Target, L antigen family member 3 from Heteroscleromorpha: MRFATMTEKHSCELRVPFEHEGEAEVAYNTLKVDPEPPRSGVTKSFLLEKNMLIVTFEAEEARKLRVAVGSSFDLISLVVDTIREFGTTPPT

Starting design, a 64-residue minibinder: PTIKIDVEGPNDEVLDMAMEIMAEIAEELEEKPELEITITVTATGTDDNGRPVTITLTYTREPN

The site combines a strand edge with a helical face. The binder's second strand pairs with the backbone of target Ser11, Glu13 and Arg15, while its first helix and the following loop lie along target Ala62, Arg66, Val69, Phe73, Ser77 and Val80. All structures and effects described here are computed, and none comes from a binding measurement.

Each mutant is made from the running best, initially the starting design, and its mutations are carried forward only if it improves on that design.

## Mutant 1

I21R+E28F+L35I is predicted to diminish binding sharply. In the starting design, binder Ile21 rests on target Ala62, and binder Glu28 and Leu35 meet target Phe73. The mutant cannot be placed reliably. A charged arginine in place of Ile21 may cost more than is gained by removing the Glu28 charge near target Asp74.

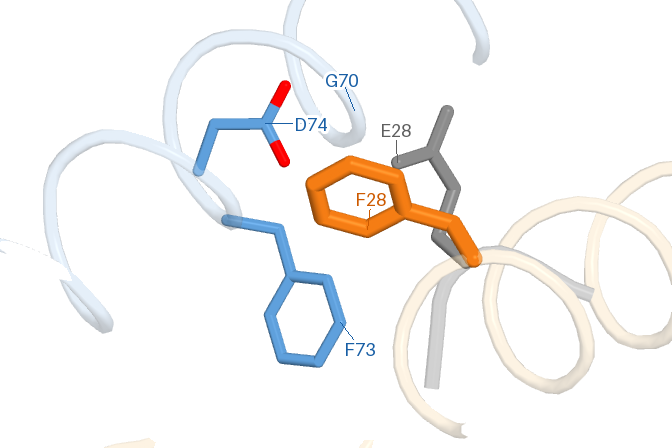
E28F overlaid on the earlier pose, with the old side chain gray, the new one orange and target Gly70, Phe73 and Asp74 blue. Each close-up shows one of several predicted models, with close polar atoms joined by dashes; a bond that most other predictions lack is treated as absent in the text.

## Mutant 2

K32M+T38I leaves predicted binding about the same. Binder Met32 keeps target Ser77 but loses the lysine's contact with target Phe73 and its salt bridge to Asp74. Binder Ile38 preserves the strand pairing, and binder Ile25 now reaches Phe73, perhaps offsetting the losses.

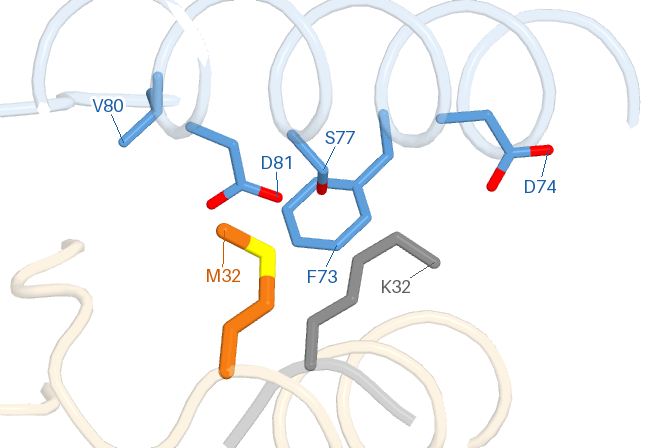
K32M beside target Phe73, Asp74 and Ser77.

## Mutant 3

With K32N+T38S, the modelled interface deteriorates severely, and no dependable pose emerges. Asparagine probably cannot cover the target helix as lysine or methionine does, and serine favors a strand less than the β-branched threonine or isoleucine.

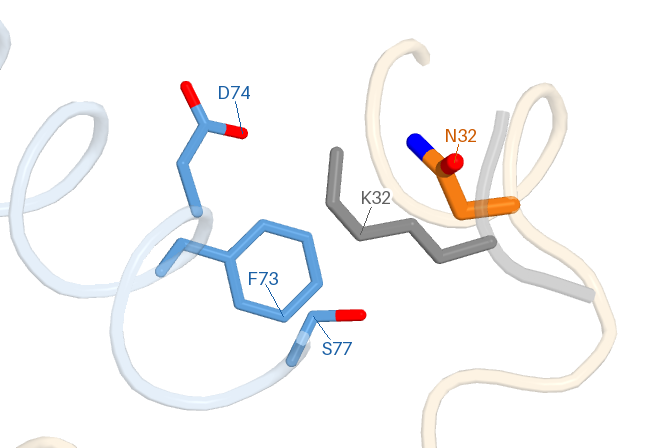
K32N on the earlier pose, near target Phe73, Asp74 and Ser77.

## Mutant 4

I25L+A43S is expected to enhance affinity and becomes the running best. Binder Leu25 retains target Val69 and adds Phe73. Where alanine only grazed target His10, binder Ser43 lies against it and forms a hydrogen bond. Either gain could outweigh the packing lost elsewhere, such as that of binder Val41 with target Cys12.

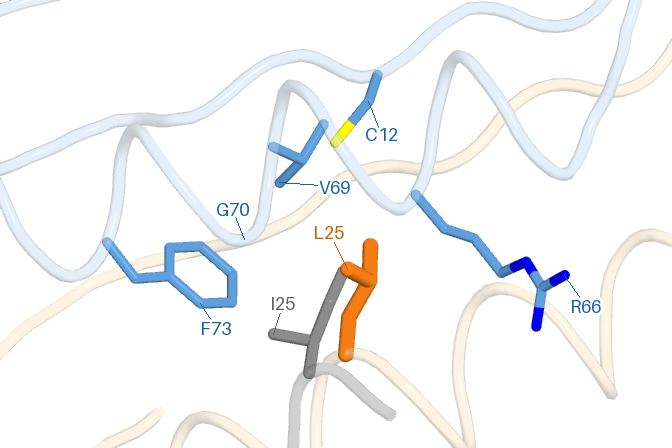
I25L among target Cys12, Val69 and Phe73.

## Mutant 5

L29F+I37L+G45Y makes little difference to expected affinity. Binder Tyr45 reaches target Met6, and the backbone pairing extends to target Thr7. Binder Phe29 stays on target Phe73, but binder Leu25 loses that ring and binder Leu37 loses target Leu14. Gains at the edge may cancel losses at the center.

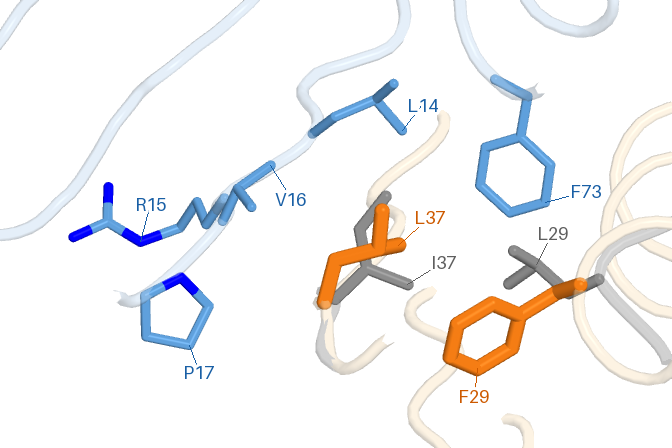
I37L and L29F with target Leu14, Val16 and Phe73.

## Mutant 6

M17K+K32F+T42V is predicted to boost binding, and all three mutations are kept. Binder Lys17 adds a salt bridge to target Glu8. Binder Phe32 gives up the lysine's bridge to target Asp74 but lies across Phe73, Asp74 and Ser77, a helical surface that plausibly suits a broad aromatic ring. Binder Val42 maintains the backbone bond to target Ser11. The individual contributions are not separable.

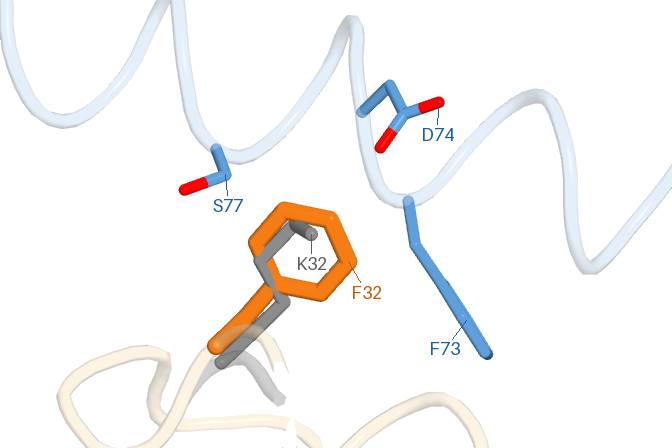
K32F against target Phe73, Asp74 and Ser77.

## Mutant 7

By the model, F32W+V41E+T44R is far less likely to bind. Without a reliable pose, the cause is uncertain. Binder Glu41 would bring a charge close to target Cys12, tryptophan may be too bulky at position 32, and arginine replaces a strand-favoring threonine paired with target Lys9.

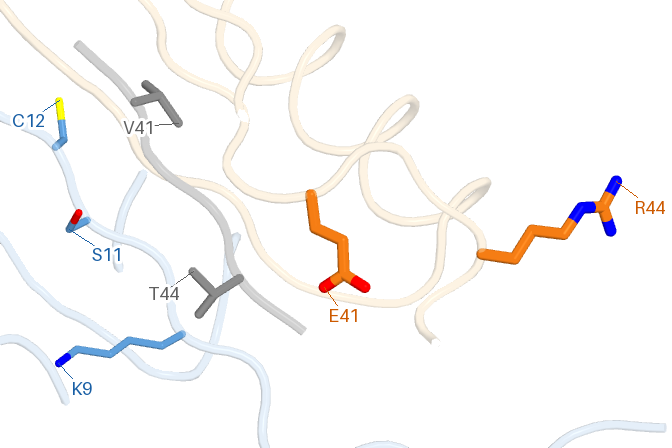
T44R and V41E on the earlier pose, alongside target Lys9, Ser11 and Cys12.

## Mutant 8

I37D+T44I is expected to reduce affinity greatly, and the model finds no convincing placement. Binder Ile37 normally sits among target Leu14, Val16 and Phe73. Burying aspartate in this nonpolar patch is a likely penalty, although T44I may contribute.

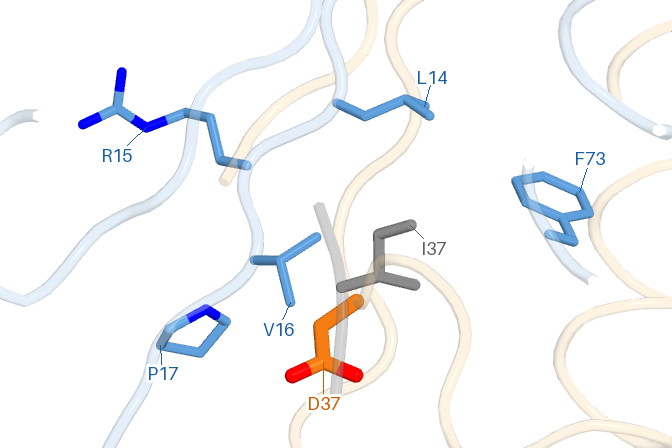
I37D on the earlier pose, facing target Leu14, Val16 and Phe73.

## Mutant 9

E24A+F32D+S43G is predicted to diminish binding substantially, leaving the complex poorly defined. The mutations remove the salt bridge from binder Glu24 to target Arg66 and the serine that bonds to target His10. They also replace a ring with a negative charge near target Asp74. Any of these could be responsible.

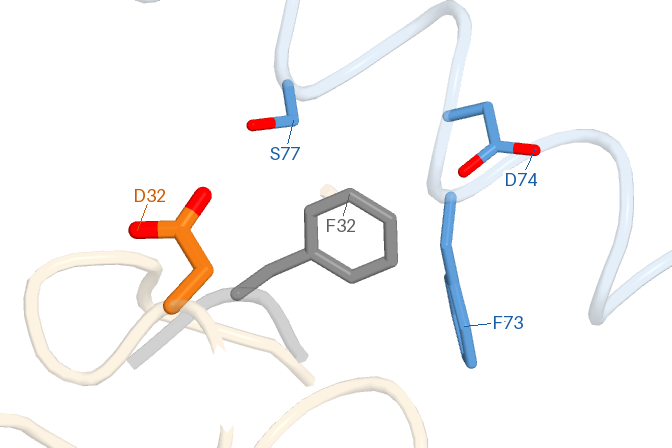
F32D on the earlier pose, next to target Phe73, Asp74 and Ser77.

## Mutant 10

The mutant T44N+G50S is much less likely to bind, by the model, and adopts a different pose. Binder position 44 loses its hydrogen bonds to the backbone of target Lys9, while binder Ser50 merely brushes target Arg84. Threonine may help hold the strand in place, or the binder's fold may need the flexibility of Gly50.

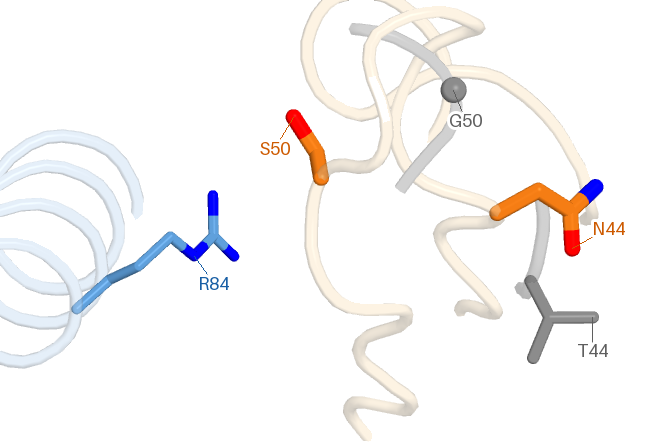
T44N and G50S with target Arg84, the old binder overlaid on the new pose.

## Mutant 11

Under T40D+V42I, the modelled interface deteriorates markedly and has no trustworthy geometry. In the running best, these positions pair with target Glu13 and Ser11. Aspartate is the likelier problem, since it forms strands poorly and could repel Glu13, whereas isoleucine resembles valine.

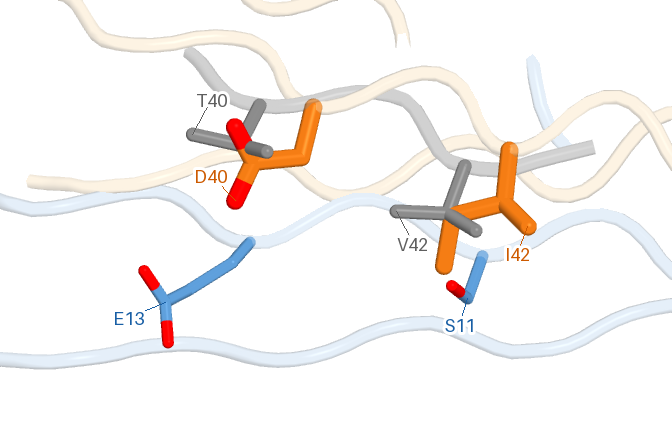
T40D and V42I on the earlier pose, opposite target Glu13 and Ser11.

## Mutant 12

F32A+E36L+I37L is expected to reduce affinity. Binder Ala32 only skims target Ser77, binder Leu36 loosens from target Pro17, and binder Leu37 keeps target Val16 but loses Leu14 and Phe73. A new salt bridge from binder Glu20 to target Arg66 apparently cannot make up for the thinner packing.

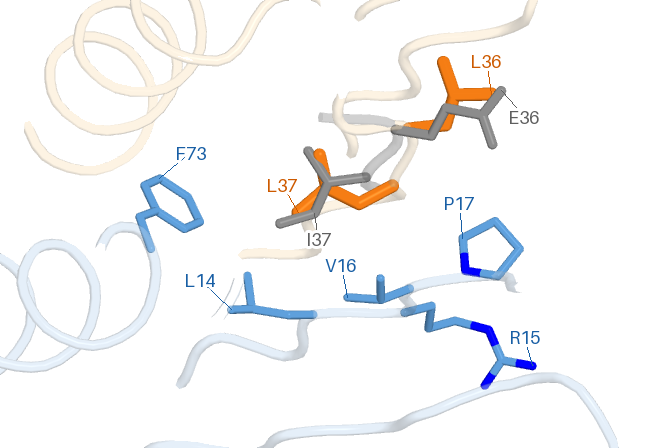
I37L and E36L near target Leu14, Val16, Pro17 and Phe73.

## Mutant 13

K4L+E24A+S43G is predicted to diminish binding steeply, with no settled pose. Binder Lys4 has no lasting target contact, while the other mutations again remove the partners of target Arg66 and His10. The loss recurs with binder Phe32 intact, suggesting that Glu24, Ser43 or both matter, though K4L could affect the fold.

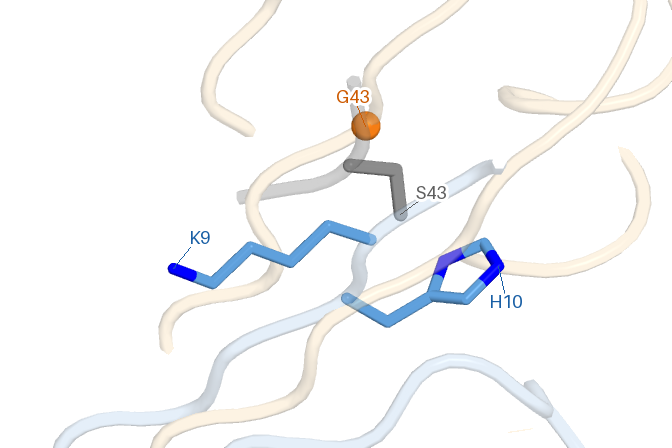
S43G on the earlier pose, beside target Lys9 and His10.

## Mutant 14

With L29V+T38E, the modelled interface improves, giving a new running best. Binder Glu38 keeps the backbone bond to target Arg15 and adds packing and a salt bridge with that residue. Binder Val29 still meets target Phe73, and binder Val41 regains target Cys12. The charge pairing is a plausible source of the gain, but it is not tested alone.

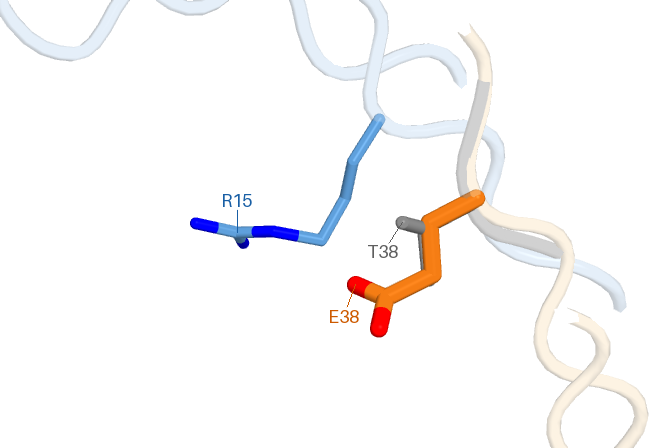
T38E alongside target Arg15.

## Mutant 15

V14L+E34H is more likely to bind, by the model, and is carried forward. Neither position previously held a stable target contact. The longer binder Leu14 now reaches target Glu8, while binder His34 lightly touches target Arg84. Extra packing at the rim may explain the improvement, though either mutation could contribute.

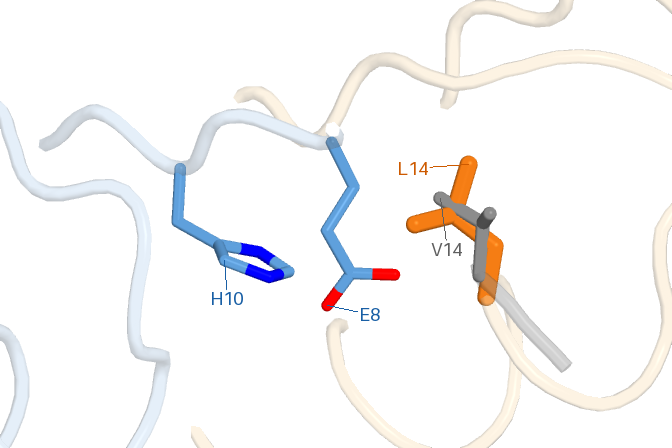
V14L near target Glu8 and His10.

## Mutant 16

E20Q+I21V+E36L leaves expected affinity essentially unchanged. Binder Val21 holds target Ala62 and Arg66 but loses His10 and Leu65, and binder Gln20 drops a marginal contact with Arg66. Binder Leu36 rests on target Pro17 as glutamate did. The contacts do not show why the lost packing costs so little.

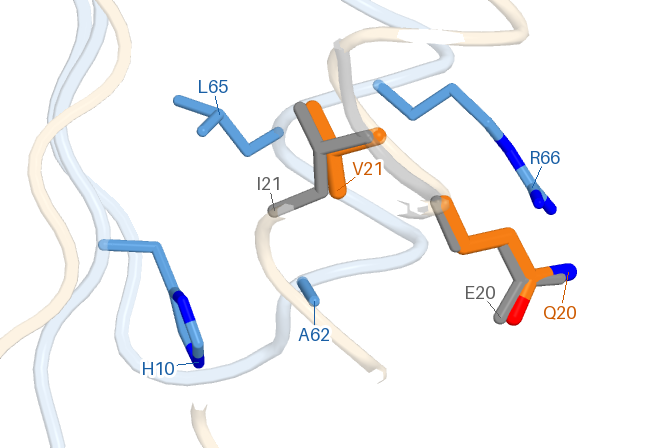
I21V and E20Q with target His10, Ala62, Leu65 and Arg66.

## The final design and the target's preferences

The overall best is mutant 15, which carries V14L+M17K+I25L+L29V+K32F+E34H+T38E+V42 in place of Thr42, together with A43S, and is predicted to bind far better than the starting design.

Final sequence: PTIKIDVEGPNDELLDKAMEIMAELAEEVEEFPHLEIEITVVSTGTDDNGRPVTITLTYTREPN

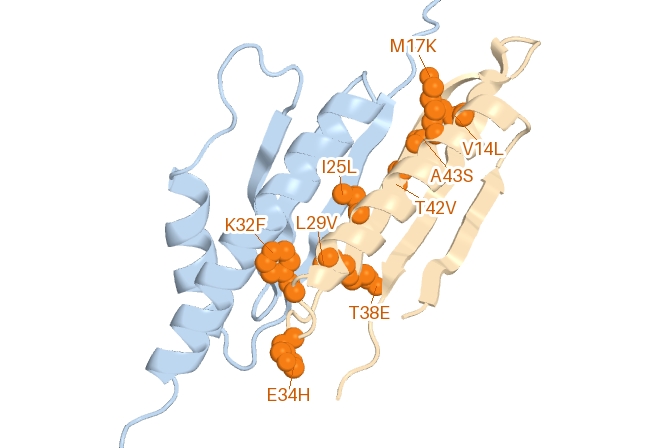
The final complex, with the target pale blue, the binder pale orange and side chains that differ from the start as orange spheres.

The predictions favor a nonpolar center around target Phe73, formed by binder Leu25, Val29, Phe32, Ile37 and Ile39. Ile37 also covers target Leu14 and Val16, whereas leucine there loses Leu14 in both mutants that carry it. On the flanks, a nonpolar side chain at binder position 21 suits target Ala62, and binder Leu35 covers target Ile76 and Val80.

They also favor a continuous strand pairing through binder positions 38, 40, 42 and 44, with β-branched side chains at the last three and a small hydrogen-bonding serine at 43 facing target His10. Complementary charges line the rim: binder Lys17, Glu24 and Glu38 meet target Glu8, Arg66 and Arg15, respectively.

Because the mutations come in groups, what to avoid is an inference. The predictions disfavor designs that put a charge at binder position 21, 37 or 41, place aspartate at 32 or 40 near the target's acidic residues, shorten position 32, replace Thr44, or remove Glu24 and Ser43 together.